# Fitting a minibinder to a Salinibacter exonuclease

An arginine projects from a helix of the target, a 3'-5' exonuclease from Salinibacter, and the starting minibinder meets it with both backbone and aromatic rings.

Target sequence: MDVFLDTETTGSGPQDAVIEVGVVAAQGEVLIHTLVAPLAPVTRGARRVHGITDEELADAPPFATVADRLDAVFGDADRVWTFGPTYDRRMLLQTATLADRPTTRRRIQEGTWKDVQPRATHVLGDTERVALTDAARRLGVAIPTEGHHHRALYDAKLARRVWTSVRRPASG

Starting binder, 78 residues: QSIDDLSNEEFQAFMARVREKLFAHLRANGKSAAYFSAEDLENALPALLAEFEQLLREKGLDDITVDEFNDYLFHPFK

Modelled complex:
Amino acid sequence: MDVFLDTETTGSGPQDAVIEVGVVAAQGEVLIHTLVAPLAPVTRGARRVHGITDEELADAPPFATVADRLDAVFGDADRVWTFGPTYDRRMLLQTATLADRPTTRRRIQEGTWKDVQPRATHVLGDTERVALTDAARRLGVAIPTEGHHHRALYDAKLARRVWTSVRRPASG
Amino acid sequence: QSIDDLSNEEFQAFMARVREKLFAHLRANGKSAAYFSAEDLENALPALLAEFEQLLREKGLDDITVDEFNDYLFHPFK
Repeated sequence: MDVFLDTETTGSGPQDAVIEVGVVAAQGEVLIHTLVAPLAPVTRGARRVHGITDEELADAPPFATVADRLDAVFGDADRVWTFGPTYDRRMLLQTATLADRPTTRRRIQEGTWKDVQPRATHVLGDTERVALTDAARRLGVAIPTEGHHHRALYDAKLARRVWTSVRRPASG
Repeated sequence: QSIDDLSNEEFQAFMARVREKLFAHLRANGKSAAYFSAEDLENALPALLAEFEQLLREKGLDDITVDEFNDYLFHPFK
């Protein structure tokens, strides 16, 4: 099973943690759409990007609860796709460490991580990496009707739609 | 001027200048500007700090240090 994953975080530093996870299956099913209780304060820079407020995070489930769902996803997935460099992998590993979830950390580490962006960049003929929303616009893929860019489920849905548009057909 | 006061269009224009500096640095060091990894980005940042600091000063963004700016650098490519 191919899945598409995106996260939002408190920031990019070594003590920062994931605060939102979105996972979509290749056929479009939403597997995870959740906020995560922050293990660090949300930085100004991160908030500028994703807009997630402390009020929104106040009742978010702890990472332990989300980790059980991630265990299931990583146990079943053949490939975990992101759009762009594997920043999400690093931040998930870091959050699992901070939350003392070594089994979840091991499954994330052992997962087969793939990046949609190189193929999208190639198909569009760019010499510099293509941004997710630019790729989606130029490829003419459907835009999610709820949420906005820099929210985890929205971006995971876009990544899936870009992948569908640029992937090679399976050999028959 | 605060980075938080920039419109989304102004913010994206500023980030385009930041990306240009990053891509130039990556190419100068034998890396692909099309296919670089998160590790490539993290390894490039120390060498780019002075250039990013100058871009912040040129734009008049005086409420943020270059170290605080790092949080913006991992998101522009999503």

That arginine is target R48. Binder helix 3 lies beside target S12 and G45, while helix 1 and the following loop meet target E128 and R129. Every structure and effect described here is a computed prediction, not a measurement. Each step makes swaps in the current lead, the best binder so far.

## The target's R48 helix and E128 loop

Problem 1. What follows from A34I in the binder's central loop and H75Y in helix 3?

Solution. The calculation is indifferent, so the starting design remains the lead. I34 extends its packing beyond target E128 to P118, T121 and T127, and Y75 adds hydrogen bonds to target T9. These extra contacts bring no clear benefit.

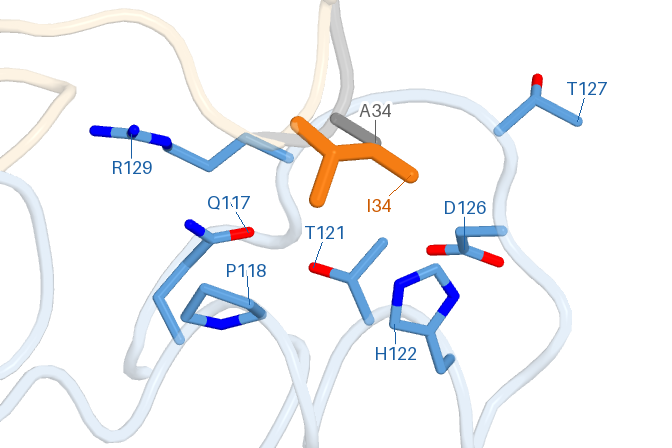
A34I near target P118, T121 and T127, with the old side chain gray, the new one orange and target residues blue. These views use one predicted model apiece and draw its polar contacts as dashes; the discussion ignores those that don't recur across predictions.

Problem 2. How do F23H, A38I and Y72H, one in each helix, fare?

Solution. They are disfavored by the calculation. Originally, F23 rests against target E128 and R129, A38 against target P85, and Y72 against target G45 and R48. The variant cannot be placed reliably, leaving the cause open.

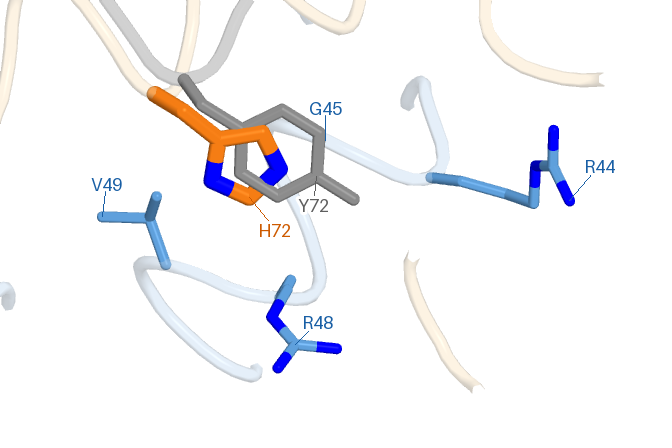
Y72H beside target G45 and R48.

Problem 3. What about L6A, S7N and N8G, at the entrance to helix 1?

Solution. Affinity is expected to fall. Binder positions 3, 6 and 8 lose their hydrogen bonds to target R48, and F11 loses its packing there. A flexible glycine may loosen this segment, though no swap is isolated.

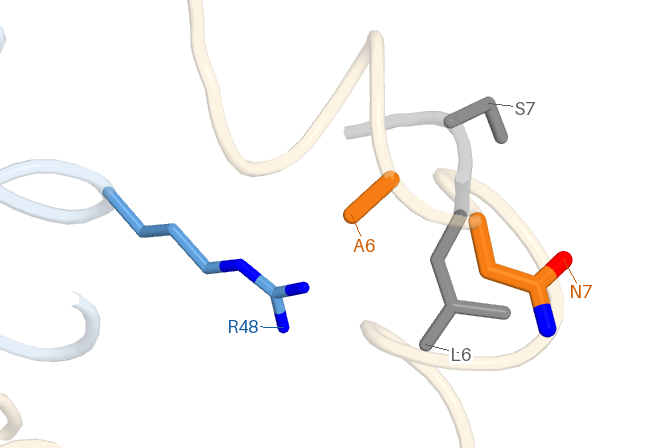
L6A and S7N near target R48.

## Around target S12

Problem 4. What happens with R27Y in helix 1 and D71E in helix 3?

Solution. The calculation strongly disfavors the pair and yields no dependable pose. Tyrosine cannot reproduce R27's salt bridge to target E128, and the longer glutamate may not fit D71's hydrogen bonds to target S12 and T43.

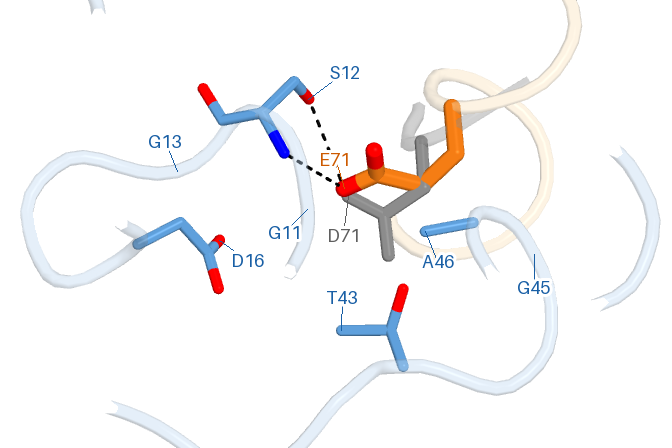
D71E among target S12, D16 and T43.

Problem 5. And R27H with D71S, at the same positions?

Solution. These too are expected to reduce affinity greatly, and the pose is again uncertain. Both steps remove the arginine that pairs with target E128, a plausible shared cause, but both also alter D71.

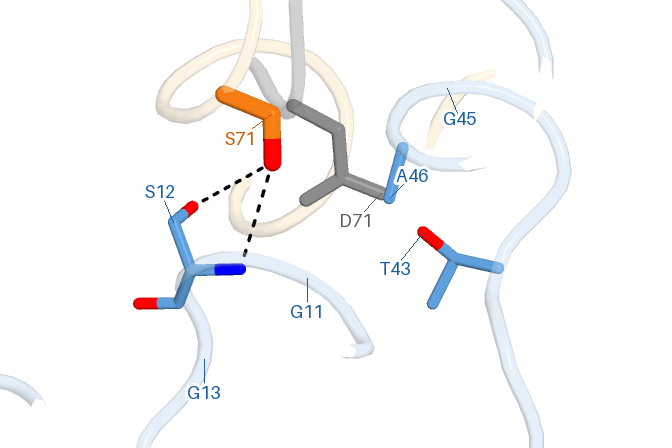
D71S near target S12, T43 and G45.

Problem 6. How does D4E in the opening loop combine with F74I in helix 3?

Solution. Predicted affinity is about the same, and the lead stays. E4 gains a salt bridge to target R44, while I74 keeps the phenylalanine's contacts with target S12 and Y87. Hydrophobic bulk may be enough there, without a ring.

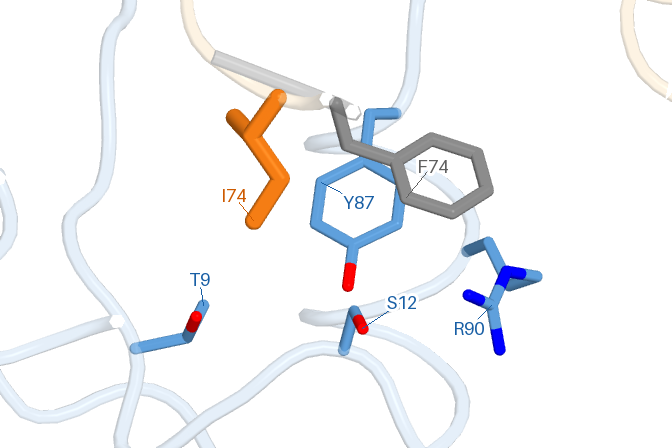
F74I beside target S12 and Y87.

Problem 7. What comes of the loop swaps S7Q and D63L, together with D71Y?

Solution. The calculation has no clear preference, so none is kept. L63 gives up a salt bridge to target R44, while Q7's backbone bonds to target R48. Y71 loses the bond to target T43 but spreads across G11, S12, A46, V49 and Y87. Aspartate is thus replaceable in this setting, which casts more suspicion on losing R27 in steps 4 and 5.

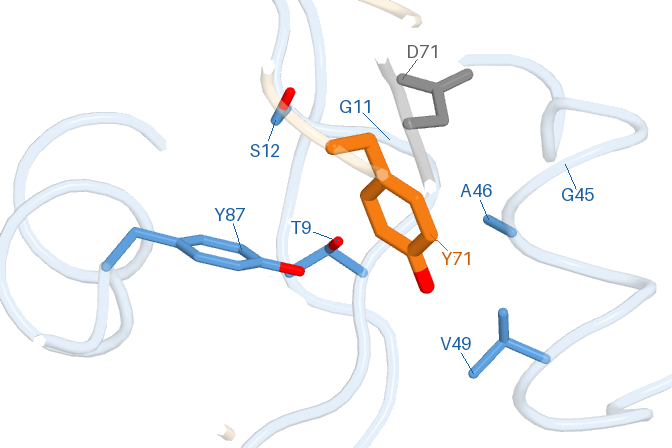
D71Y among target S12, A46, V49 and Y87.

Problem 8. What if A34I and H75Y are joined by N70R in helix 3?

Solution. The trio is favored by the calculation and becomes the current lead. I34 again covers target P118, T121 and T127, and Y75 bonds to target T9 while lying against A46 and V49. R70 packs against target S12, which asparagine only grazed. N70R alone distinguishes this design from step 1, so it makes the difference in this background, perhaps through its longer reach.

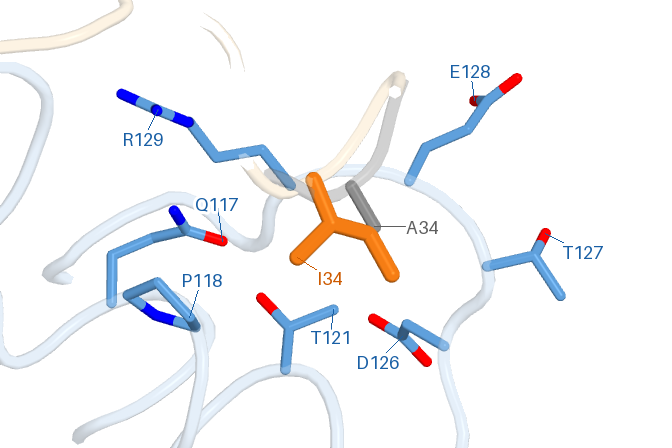
A34I with target P118, T121, T127 and E128.

## The binder's loops and helix 1

Problem 9. How does the current lead respond to S2A and N8S near its N-terminus, plus I34D?

Solution. A large reduction in affinity is expected, and no trustworthy pose emerges. In this lead, S2 and N8 only brush the target. I34D is the likelier cause, since it puts a charge where a hydrophobic side chain covered target P118 and T121.

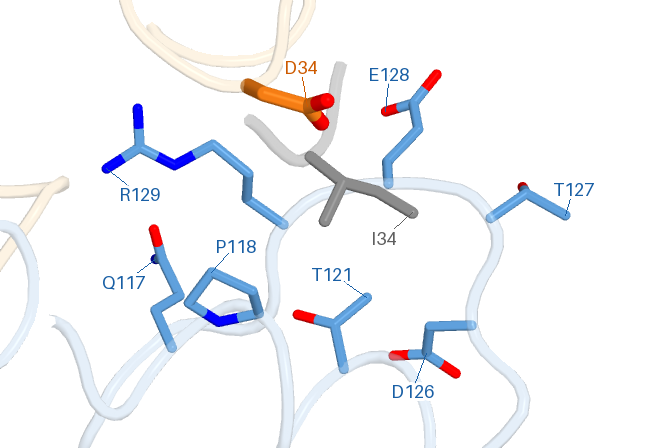
I34D near target P118, T121 and E128.

Problem 10. What is the effect of D4S in the opening loop and F14L in helix 1?

Solution. They are expected to enhance affinity, and both carry forward. Position 4 trades packing against target R44 for a backbone hydrogen bond to R48, while position 14 has no lasting target contact either way. Salt bridges from binder E42 and D63 disappear, so the contacts explain the gain poorly.

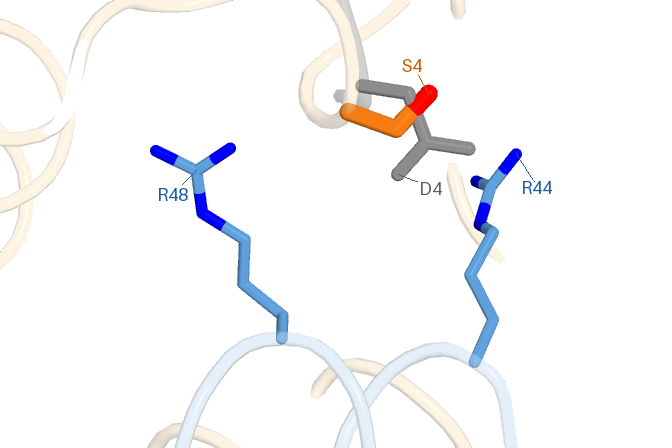
D4S beside target R44 and R48.

Problem 11. What do F11Q and F23R do in helix 1?

Solution. They are strongly disfavored by the calculation. Q11 scarcely reaches target R48, and binder L6 loses its bond there. R23 forms a salt bridge with target E128, but binder R27 loses its own, and position 23 no longer packs against target R129. The flat rings probably support these long target side chains better than polar replacements do.

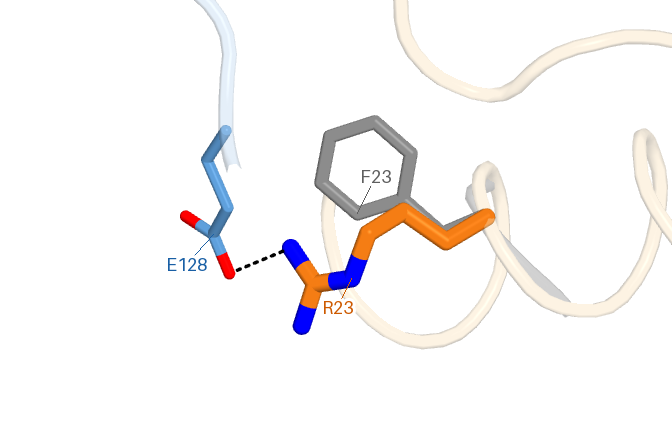
F23R near target E128, with the old binder laid onto the new pose.

Problem 12. How do the central loop swaps Y35H and F36W fare alongside R70Q?

Solution. They are expected to reduce affinity sharply. In the lead, Y35 touches target P118 and bonds to H122, F36 lies against target R129, and R70 meets target S12. Tryptophan may be too bulky, but without a reliable pose the swaps are hard to judge.

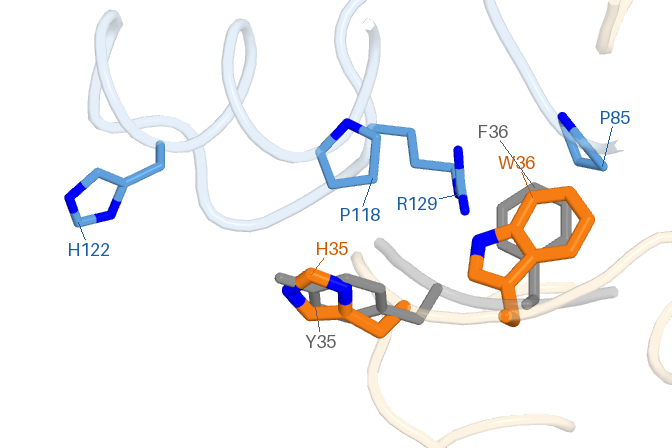
F36W and Y35H among target P85, P118, H122 and R129.

Problem 13. What about A33T in the same loop, with L49K in helix 2?

Solution. The calculation favors them, and both enter the lead. T33 retains alanine's contacts with target E128 and R129 and adds a hydrogen bond to the backbone of target T127. K49 makes no lasting target contact, so threonine's hydroxyl is the simpler explanation, although an indirect effect of lysine remains possible.

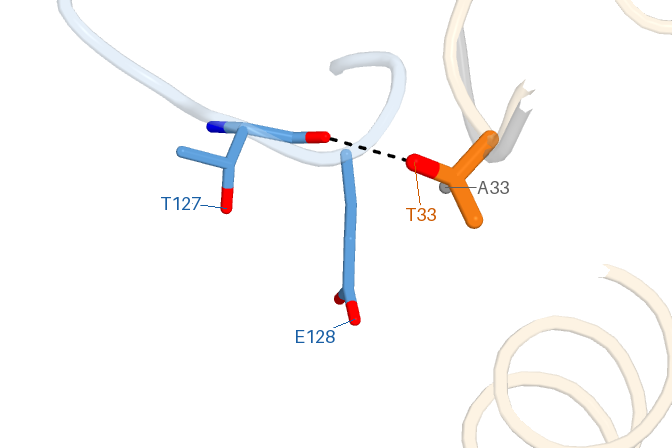
A33T beside target T127 and E128.

## Binder helix 3 and the target's arginines

Problem 14. What follows from F11E combined with E68W and Y75L in helix 3?

Solution. Lower affinity is expected. E11 forms a salt bridge with target R48 in place of ring packing, W68 forfeits one with target R44, and L75 cannot supply tyrosine's hydrogen bonds to target T9. The new contacts apparently fail to cover these losses.

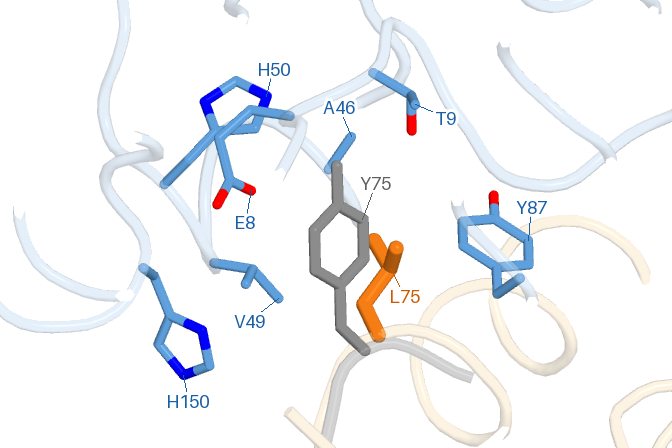
Y75L among target T9, A46, V49 and Y87.

Problem 15. How does I34V fare with F77R and K78R at the C-terminus?

Solution. This set is disfavored by the calculation. The smaller V34 no longer reaches target T127. R77 pairs with target D6 and D88, but R78 abandons lysine's salt bridges to target D6 and E8 and its bond to T7. Keeping the charge does not guarantee keeping the contacts.

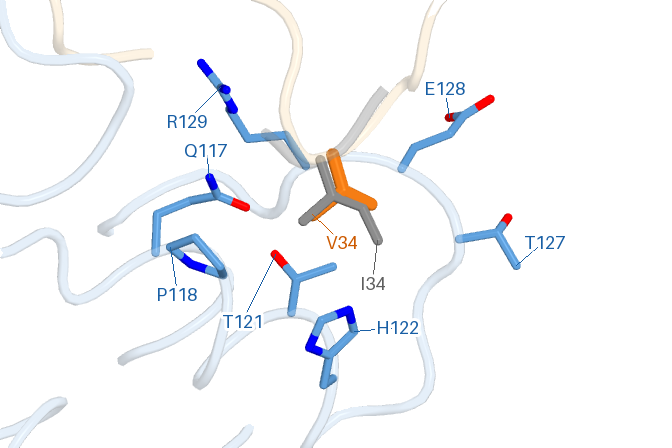
I34V near target P118, T121 and T127.

Problem 16. What do R70N and F74Q do in helix 3?

Solution. Together they are expected to reduce affinity. N70 hydrogen-bonds to target S12 and Q74 still touches target Y87, but neither packs against S12 now. Read with steps 6 and 8, this suggests that packing around that serine matters.

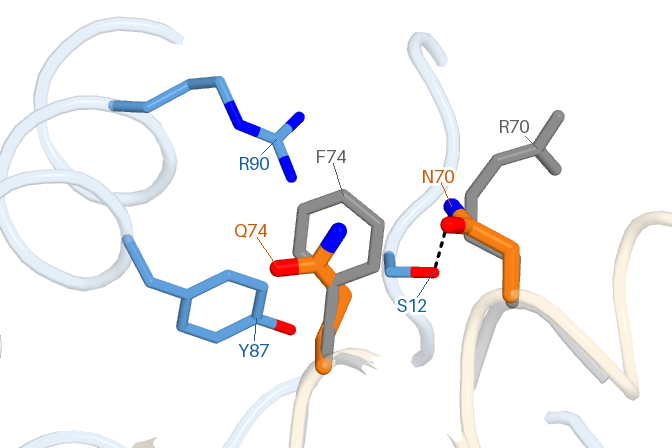
F74Q and R70N beside target S12, Y87 and R90.

Problem 17. What results from F11D in helix 1 and F36Y in the central loop?

Solution. The calculation disfavors the pair. Y36 adds contact with target P85 and a hydrogen bond to R129, while D11 exchanges packing against target R48 for a salt bridge. Every step that replaces F11 loses ground, suggesting that its ring matters, though it is never swapped alone.

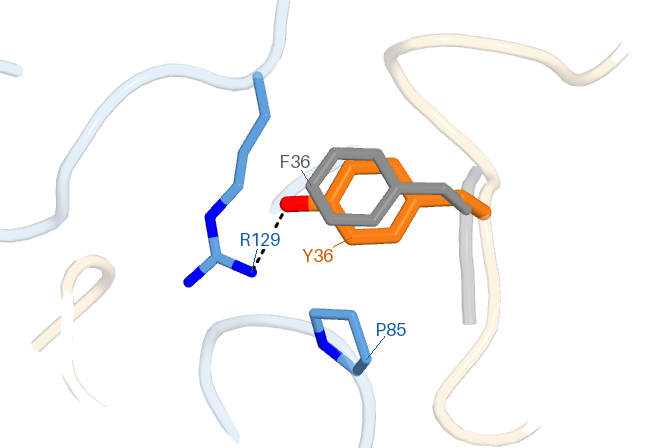
F36Y near target P85 and R129.

## The whole interface

The best design is the lead from step 13, carrying D4S, F14L, A33T, A34I, L49K, N70R and H75Y. The calculation strongly favors it over the start and models its interface with confidence.

Final sequence: QSISDLSNEEFQALMARVREKLFAHLRANGKSTIYFSAEDLENALPALKAEFEQLLREKGLDDITVDEFRDYLFYPFK

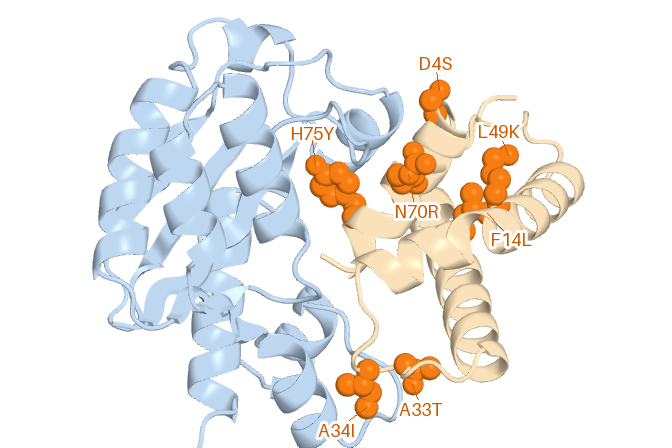
The final complex, with the target pale blue, the binder pale orange and side chains that differ from the start as orange spheres.

Around target R48, the predictions favor aromatic packing from binder F11 and Y72, supported by a backbone bond from L6. At target E128 and R129, they favor the rings of binder F23 and F36 and the positive charge of R27. The binder's central loop is best served by a small hydroxyl side chain at 33, a branched hydrophobe at 34 and tyrosine at 35.

Along helix 3, the preferred design packs R70 and F74 against target S12, bonds D71 to target S12 and T43, and reaches target T9 with Y75. Binder K78 then meets the target's acidic D6 and E8. Positions 71 and 74 show some latitude.

Combinations that make binder positions 11 or 23 polar, put a charge at 34, or replace R27 or K78 are disfavored, although grouped swaps leave individual blame uncertain. In particular, the predictions argue against giving up aromatic packing simply to gain a salt bridge.